# Notes on a minibinder for a MarR-family transcriptional regulator

The target is the DNA-binding transcriptional regulator of the MarR family from Stappia.

Target sequence: MAAMNVNDFVSTASFPWAFRLAYVGNMFREPLLKVVEERWRLSRPEWTVLLCVMIREGIISKDIWELTGQPRNSISRGVISLEKRGLVRRTPSSHDKRQVALHPTAEGARVFGEIEPLFVQREGAYLSCLTGEELTQFQTILTKLSDHISSVPEPQE

Starting binder sequence: MDLDDLAQNASNEELIRLGEELAEKLDELAASLPPNDPMRLRYERLAAKVRRRKAEFIETLEKYGDSQEAKDSMALIVFFANYVIEQAQ

Computed backbone of the complex, before any changes:
């Protein structure tokens, strides 16, 4: 069976933008996450935590689940697992035991360095269909959306 | 290159010099790649991060004299930058 064209599929949908945004994001990251799980035995929350810690040393778990939209319990288990595996460590807060900062270890940095090129290479291939002007426009659009989302009301129950 | 050795035994001045040297090497690695190679951005971003961390480290030393926390952070970025350079070879 020939694969269904996503552009044809959503052409009559009543909210096609949300579907398409999710589709392109998922098609980029899901194959990489599968390789990470198979080759490095890192679960998706574990990889998420390591990535965030490498982006910003001292990040707290709350920032991670809020930035990534992943469940709090999944992120918390990922932090515990990475700590047990020697890939991250906690820096305790002397006055707020509920908030601990996360830092990579040397081994965590090495593991990140092994995985990161896969994401870099796929991102390059993923974006290669865009001209330089289109890429600049895309960055502007993504920035507008990400800056705006905090102003969008949460859904009511 | 051992992270614990850098954090415990390197002087602040040695870490600053290493940061400068590694950032320049990362620039050279980026420049050696074809213009469309996605790895250019990886090396360029890391060089920028090393330089930013170095500047923050110098500022902290000027304000507070010495800081093991800032030194640990500087040592980590030096360690990682060196790892990335070695991986590229």
């Amino acid at each position: 069976m020939a694969a269904m064209n996503v552009n044809d599929f959503v052409s009559t949908a009543s909210f096609p933008w949300a579907f398409r945004l999710a589709y392109v994001g998922n098609m980029f990251r899901e194959p990489l996450l599968k390789v990470v799980e198979e080759r490095w035995r890192l679960s998706r929350p574990e990889w998420t935590v390591l990535l965030c810690v490498m982006i910003r040393e001292g990040i707290i778990s709350k920032d991670i689940w809020e930035l990534t939209g992943q469940p709090r319990n999944s992120i918390s288990r990922g932090v515990i697992s990475l700590e047990k595996r020697g890939l991250v460590r906690r820096t305790p807060s002397s006055h707020d035991k509920r908030q601990v900062a996360l830092h990579p270890t040397a081994e965590g940095a090495r593991v990140f360095g092994e995985i990161e090129p896969l994401f870099v290479q796929r991102e390059g291939a993923y974006l290669s269909c865009l001209t330089g002007e289109e890429l600049t426009q895309f960055q502007t659009i993504l920035t507008k959306l990400s800056d705006h989302i905090s102003s969008v009301p949460e859904p009511q129950e | 290159m051992d992270l614990d050795d850098l954090a415990q035994n390197a002087s602040n001045e040695e870490l600053i010099r290493l940061g400068e040297e590694l950032a320049e090497k990362l620039d050279e690695l980026a420049a050696s790649l074809p213009p469309n190679d996605p790895m250019r951005l990886r090396y360029e971003r890391l060089a920028a991060k090393v330089r930013r961390r170095k500047a923050e480290f110098i500022e902290t030393l000027e304000k507070y004299g010495d800081s093991q926390e800032a030194k640990d952070s500087m040592a980590l970025i030096v360690f990682f930058a060196n790892y990335v350079i070695e991986q590229a070879q």

Every structure and every binding call below comes from computational prediction; none has been measured.

## Helix 4 and helix 3 against the target's R110 and M54

Step 1 makes the change Y83->R, on the binder's helix 4. Of the two, the parent sequence and the Y83->R variant, the better predicted binder is the parent sequence, by a wide margin. In the parent, the ring of Y83 packs against the target's R110 and G113. The new R83 still lies against R110 but loses G113. A likely reason is charge: two arginines side by side repel each other. The parent sequence stays as it is.

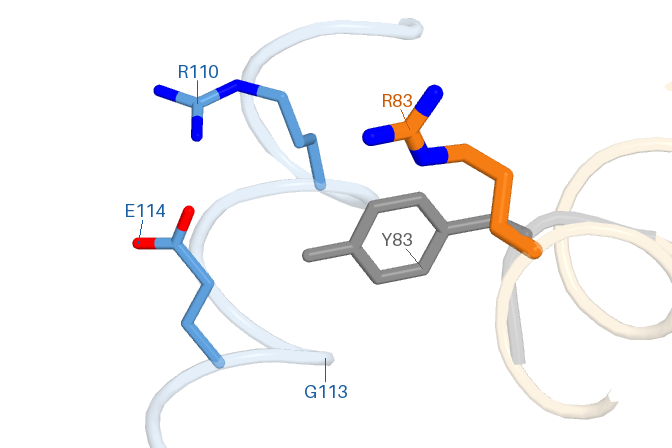
Close-up of Y83->R with target residues R110, G113 and E114; the old side chain is gray, the new one orange and the target's residues blue. Throughout, dashed lines are the polar contacts of just the one model drawn; the discussion ignores those that don't recur across predictions.

Step 2 makes the change K49->L, on the binder's helix 3. Predicted affinity class for K49->L: badly compromised. K49's side chain hydrogen-bonds to the backbone of the target's M54. Leucine is similar in bulk but has no polar group, so it cannot make that bond, which probably accounts for at least part of the loss. The variant's own placement is not predicted with confidence, so its new contacts can't be read. K49 is kept.

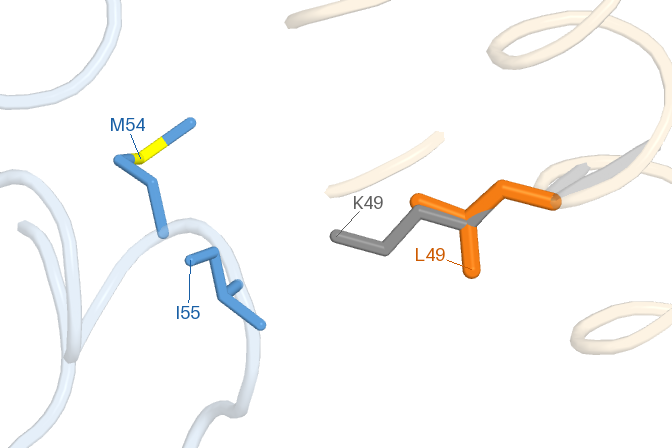
Close-up of K49->L, the variant laid onto the earlier design's pose, with target residues M54 and I55.

Step 3 makes the change F79->L, on helix 4 of the binder. Carrying F79->L, the binder is expected to attach to the target far less firmly. F79 packs against the target's A106, A109 and R110. Leucine is also greasy, but it is smaller and has no flat ring, so it probably covers this surface less well. Here too the model gives no reliable placement for the variant, and that explanation remains tentative. F79 stays in the parent sequence.

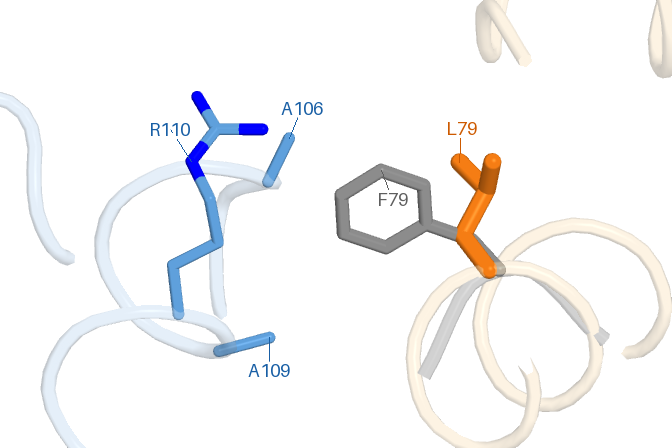
Close-up of F79->L, the variant laid onto the earlier design's pose, with target residues A106, A109 and R110.

Step 4 makes the change F80->Y, next door on helix 4. The model suggests that F80->Y leaves affinity for the target higher than before. F80 packs against the target's M54, A109, F112 and G113, and Y80 keeps all four contacts. Its added hydroxyl also forms a hydrogen bond to the target's E116. The gain plausibly comes from adding a polar contact without giving up the ring. This change is carried forward, and the parent sequence now has Y80.

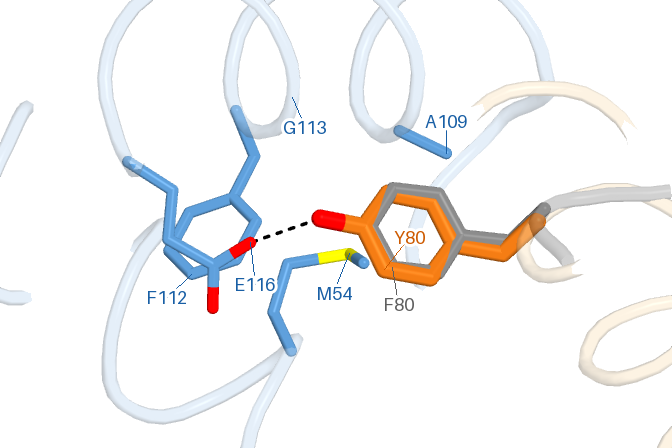
Close-up of F80->Y with target residues M54, A109, F112, G113 and E116.

Step 5 returns to helix 4 with Y83->F. Of the two, the parent sequence and the Y83->F variant, the better predicted binder is neither. In the current parent, Y83 packs on the target's R110 and G113 and also hydrogen-bonds to the backbone of R110. F83 keeps the packing and loses the bond. The even result suggests that the ring matters more here than the hydroxyl. With no gain to carry forward, Y83 remains.

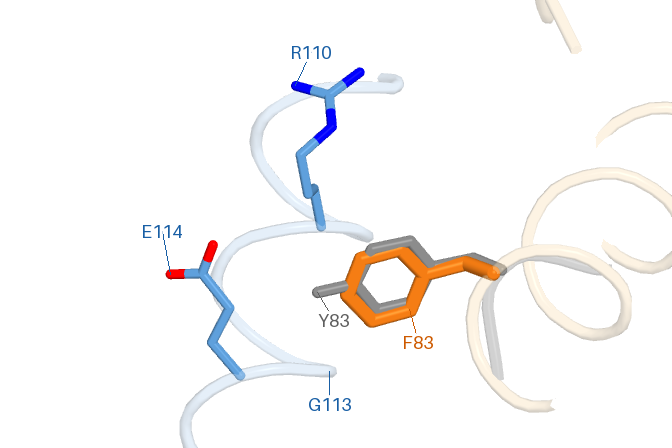
Close-up of Y83->F with target residues R110, G113 and E114.

## Around the target's G113 and V120

Step 6 makes the change Q87->N, further along the binder's helix 4. Predicted affinity class for Q87->N: compromised. Q87 reaches the target with one contact, a side-chain hydrogen bond to the backbone of G113. Asparagine carries the same amide on a shorter side chain, and N87 holds no lasting contact with the target. The lost reach is the likely reason. Q87 stays.

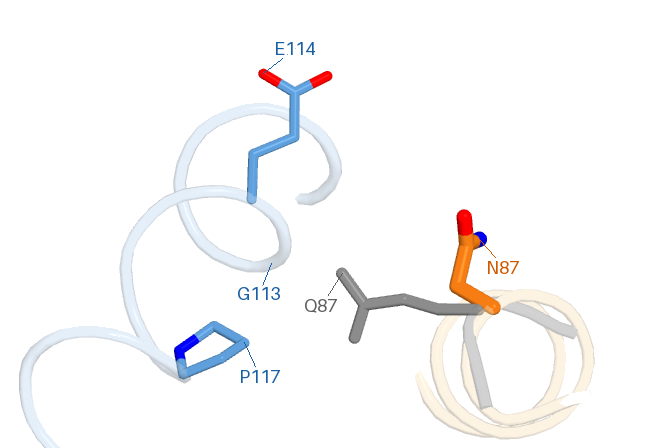
Close-up of Q87->N with target residues G113, E114 and P117.

Step 7 makes the change P38->Y, on the binder's helix 3. Carrying P38->Y, the binder is predicted to attach to the target less firmly. The compact P38 packs against the target's V120, Q121 and G124, whereas Y38 touches only G124. The larger ring apparently fits this patch poorly, though the contacts alone don't show why. The parent sequence keeps P38.

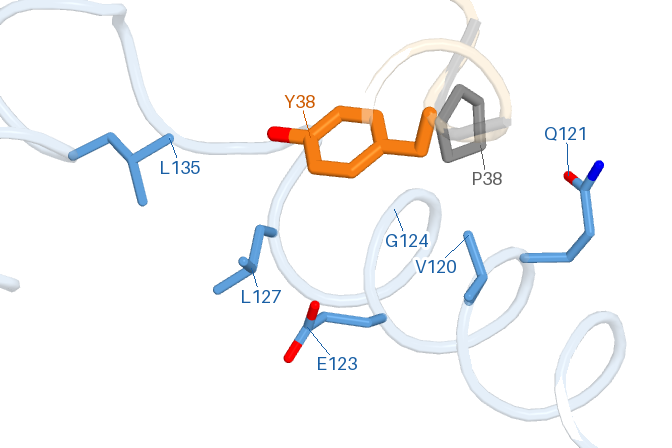
Close-up of P38->Y with target residues V120, Q121, E123, G124, L127 and L135.

Step 8 comes back to helix 3 with K49->N. The model suggests that K49->N leaves affinity for the target lower than before. In the current parent, K49 hydrogen-bonds to the backbone of the target's M54 and I55 and forms a salt bridge with the target's E57. N49 makes no stable contact at all. Asparagine is polar, but it is shorter and uncharged, so it can't replace the salt bridge and probably falls short of the backbone. K49 is retained.

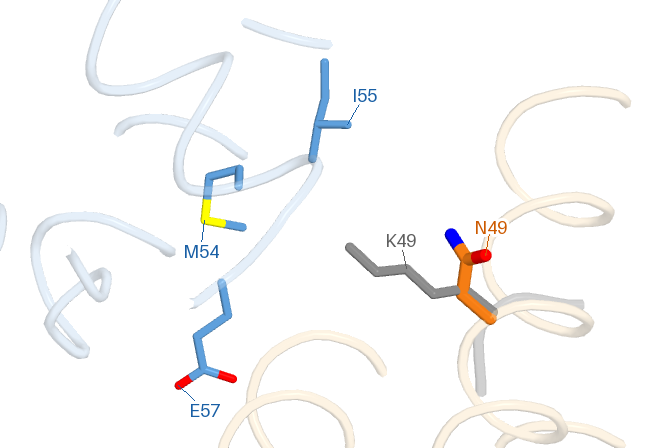
Close-up of K49->N with target residues M54, I55 and E57.

Step 9 makes the change Q87->T, again on helix 4. Of the two, the parent sequence and the Q87->T variant, the better predicted binder is the parent sequence. The hydrogen bond from Q87 to the backbone of the target's G113 disappears, and T87 finds nothing steady in its place. Threonine can hydrogen-bond, but its side chain is short, so reach again looks like the problem. Q87 stays in place.

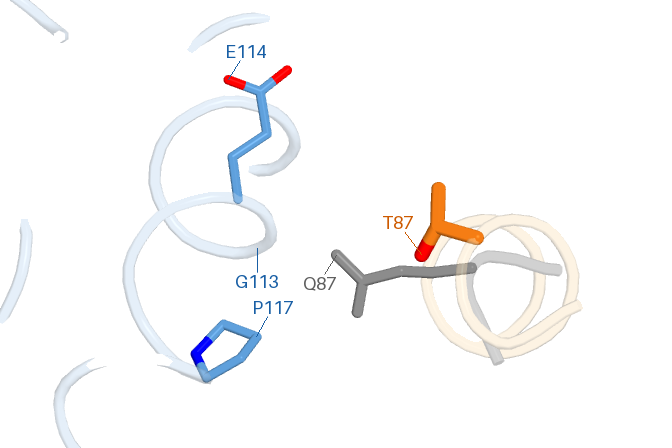
Close-up of Q87->T with target residues G113, E114 and P117.

## The target's A106 to R110 stretch, and E57

Step 10 makes the change F79->H, on the binder's helix 4. Predicted affinity class for F79->H: severely compromised. F79 packs on the target's A106, A109 and R110, but H79 keeps only A106. Elsewhere, the binder's S73 gains a hydrogen bond to the target's E57, which evidently doesn't make up the difference. Histidine has a ring, but a smaller and more polar one, probably a poor match for the alanines. F79 is kept.

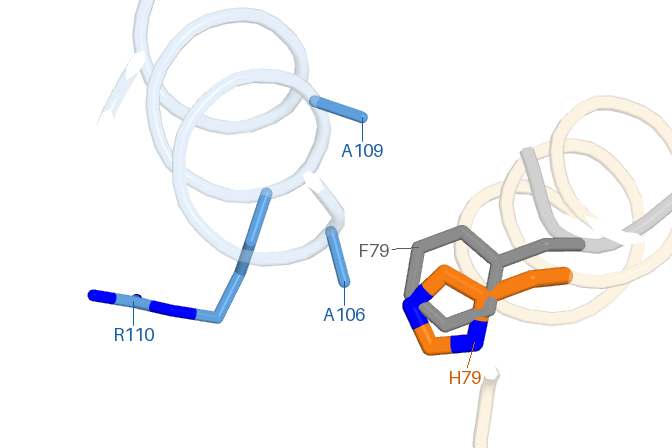
Close-up of F79->H with target residues A106, A109 and R110.

Step 11 makes the change Y83->K. Carrying Y83->K, the binder is expected to attach to the target far less firmly. Y83's packing on the target's R110 and G113 goes, along with its hydrogen bond to the R110 backbone, and K83 makes no steady contact. S73 gains a hydrogen bond to the target's E57, but the binder's R42, K49 and F79 each lose a contact. As with arginine, a positive charge near R110 is probably unwelcome. Y83 remains in the parent sequence.

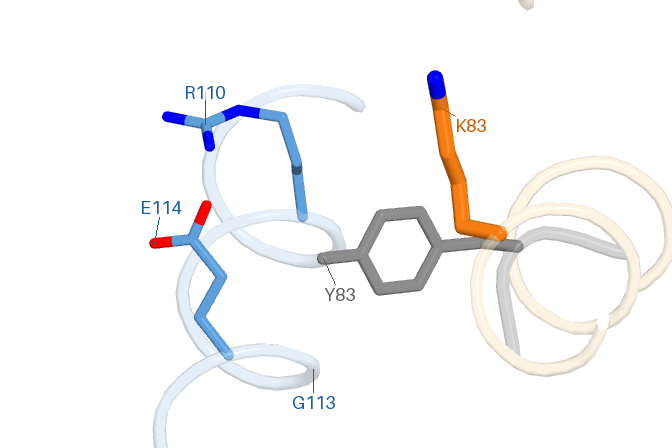
Close-up of Y83->K with target residues R110, G113 and E114.

Step 12 stays at the same position with Y83->H. The model suggests that Y83->H leaves affinity for the target lower than before. H83 still packs on the target's R110, but it loses G113 and the hydrogen bond to the R110 backbone. Its ring is smaller than tyrosine's, which may explain the thinner contact. The parent sequence is unchanged.

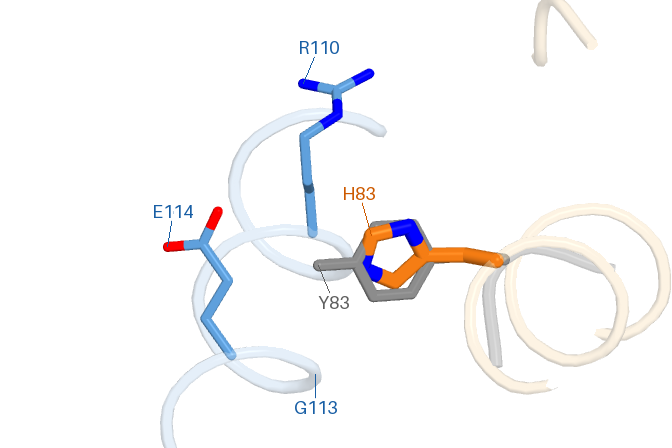
Close-up of Y83->H with target residues R110, G113 and E114.

Step 13 makes the change K49->E, on helix 3. Of the two, the parent sequence and the K49->E variant, the better predicted binder is the parent sequence, by a wide margin. The hydrogen bonds to the backbone of the target's M54 and I55 vanish, as does the salt bridge with E57. The binder's M39, R42 and Y80 each lose a packing contact too. Glutamate reverses the charge, so repulsion from the target's E57 is a likely cause. K49 stays.

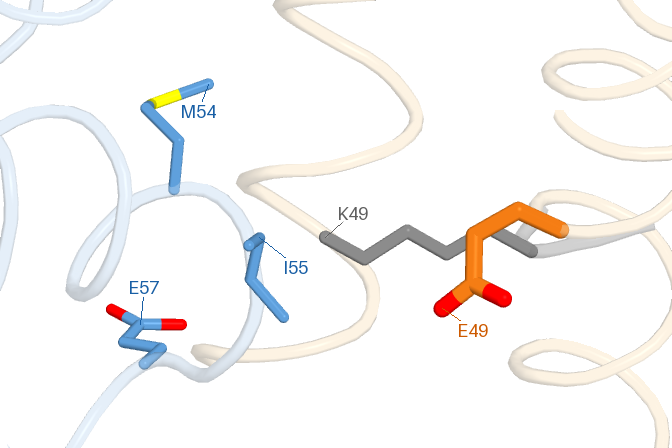
Close-up of K49->E with target residues M54, I55 and E57.

## The target's P104 and E57, and along helix 4

Step 14 makes the change L76->F, on the binder's helix 4. Predicted affinity class for L76->F: improved. L76 packs on the target's E57 and P104. F76 keeps both and adds M54 and A109, while the neighboring F79 gives up its own contact with A109. The larger, aromatic side chain probably helps by covering more of the target's surface. The change is carried forward, so the parent sequence now has both F76 and Y80.

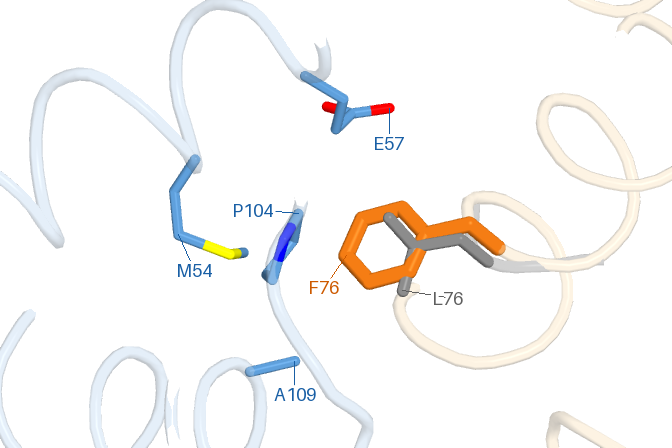
Close-up of L76->F with target residues M54, E57, P104 and A109.

Step 15 makes the change Y80->D. Carrying Y80->D, the binder is predicted to attach to the target far less firmly. Y80 packs on the target's M54, A109, F112 and G113 and hydrogen-bonds to E116. D80 only grazes M54 and A109, and Y83 loses its hydrogen bond to the R110 backbone. A small, charged side chain can't replace the packing of an aromatic ring, which is the probable reason. Y80 is kept.

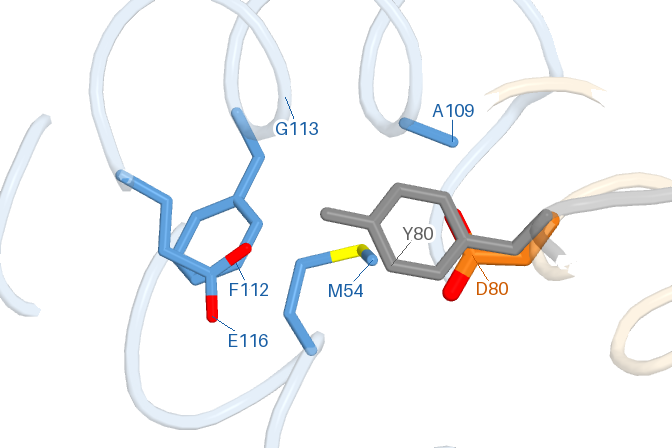
Close-up of Y80->D with target residues M54, A109, F112, G113 and E116.

Step 16 makes the change S67->N, in a loop of the binder. The model suggests that S67->N leaves affinity for the target where it was. Neither S67 nor N67 has a steady contact with the target, which fits the flat result. The parent sequence keeps S67.

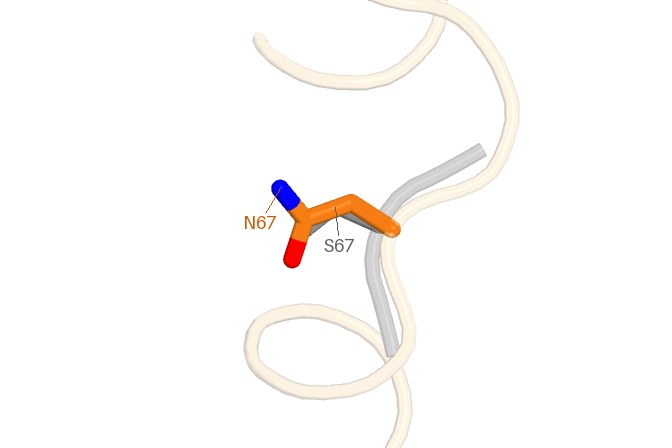
Close-up of S67->N, with no target residue close enough to be drawn.

Step 17 makes the change Y83->W. Of the two, the parent sequence and the Y83->W variant, the better predicted binder is neither. W83 keeps the packing on the target's R110 and G113 and adds E114, but loses the hydrogen bond to the R110 backbone. Nearby, Y80 loses its contacts with F112 and E116, and Q87 loses its bond to the G113 backbone. Gains and losses seem to balance. Y83 stays.

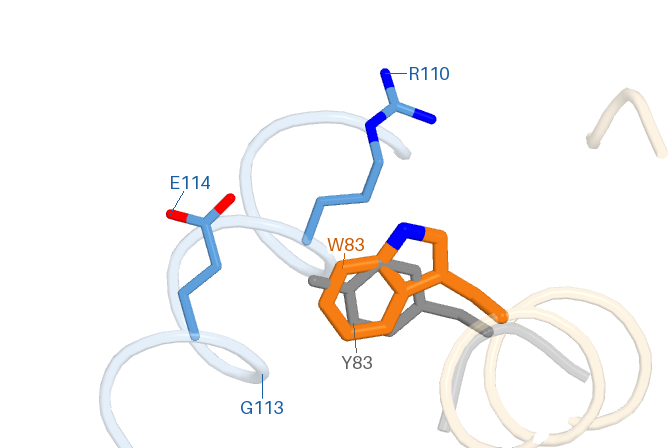
Close-up of Y83->W with target residues R110, G113 and E114.

Step 18 makes the change F79->W. Predicted affinity class for F79->W: compromised. W79 packs on the target's A106 and R110, as F79 does, and also touches A109. Meanwhile Y80 loses its contacts with the target's F112, G113 and E116. The bulkier ring probably disturbs its neighbor, at a cost greater than the local gain. The parent sequence keeps F79.

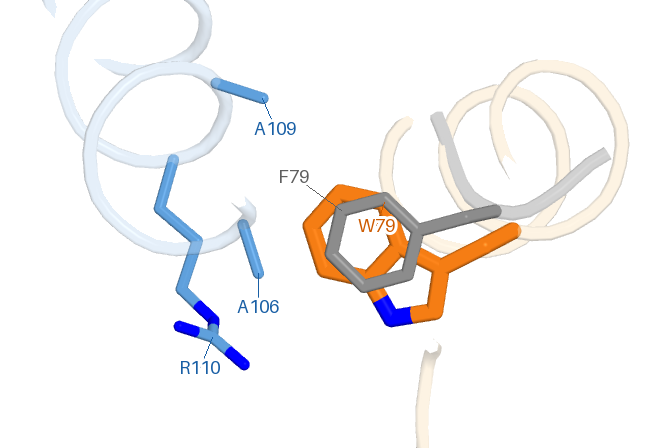
Close-up of F79->W with target residues A106, A109 and R110.

The best design overall is therefore the parent sequence left by step 14, which differs from the start by F80->Y and L76->F. It is predicted to bind far better than the starting sequence.

Final binder sequence: MDLDDLAQNASNEELIRLGEELAEKLDELAASLPPNDPMRLRYERLAAKVRRRKAEFIETLEKYGDSQEAKDSMAFIVFYANYVIEQAQ

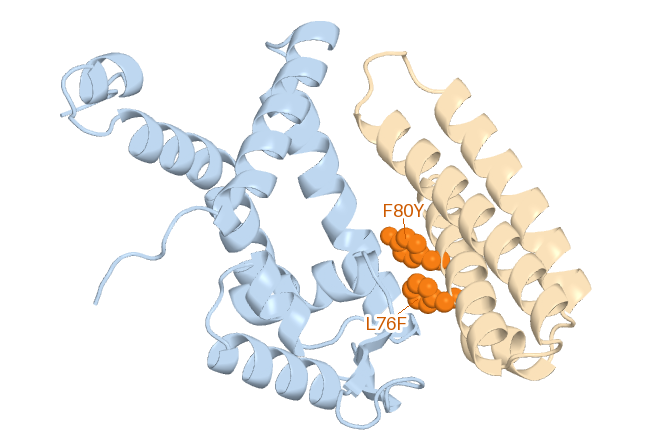
The whole final complex, with the target in pale blue, the binder in pale orange and the side chains that differ from the start as orange spheres.

## What this target wants from a binder

The predictions favor a row of aromatic side chains on the binder's helix 4, flanked by a few polar contacts. At position 79, phenylalanine does better than leucine, histidine or tryptophan against the target's A106 and R110, so both ring and size seem to count. At 80, tyrosine is favored: it packs around M54, A109, F112 and G113 and reaches E116, while aspartate fails badly. At 76, phenylalanine outranks leucine, the only comparison made there.

Position 83 wants a large aromatic ring. Tyrosine, phenylalanine and tryptophan rank about level, histidine is worse, and lysine and arginine are much worse beside the target's R110.

Position 49, on helix 3, favors a long, positively charged side chain that can reach the M54 backbone and pair with E57. Leucine, asparagine and glutamate all lose. Position 87 favors glutamine over the shorter asparagine and threonine, and position 38 favors compact proline over tyrosine.

What to avoid, then, is positive charge near R110, negative charge near E57, and shortened side chains where a polar contact depends on reach. Extra bulk is no sure gain: it helps at 76, but not at 38 or 79. The binder's L3, M39, R42 and R53 also touch the target in the final model, but no change was tried at any of them, so their importance remains open.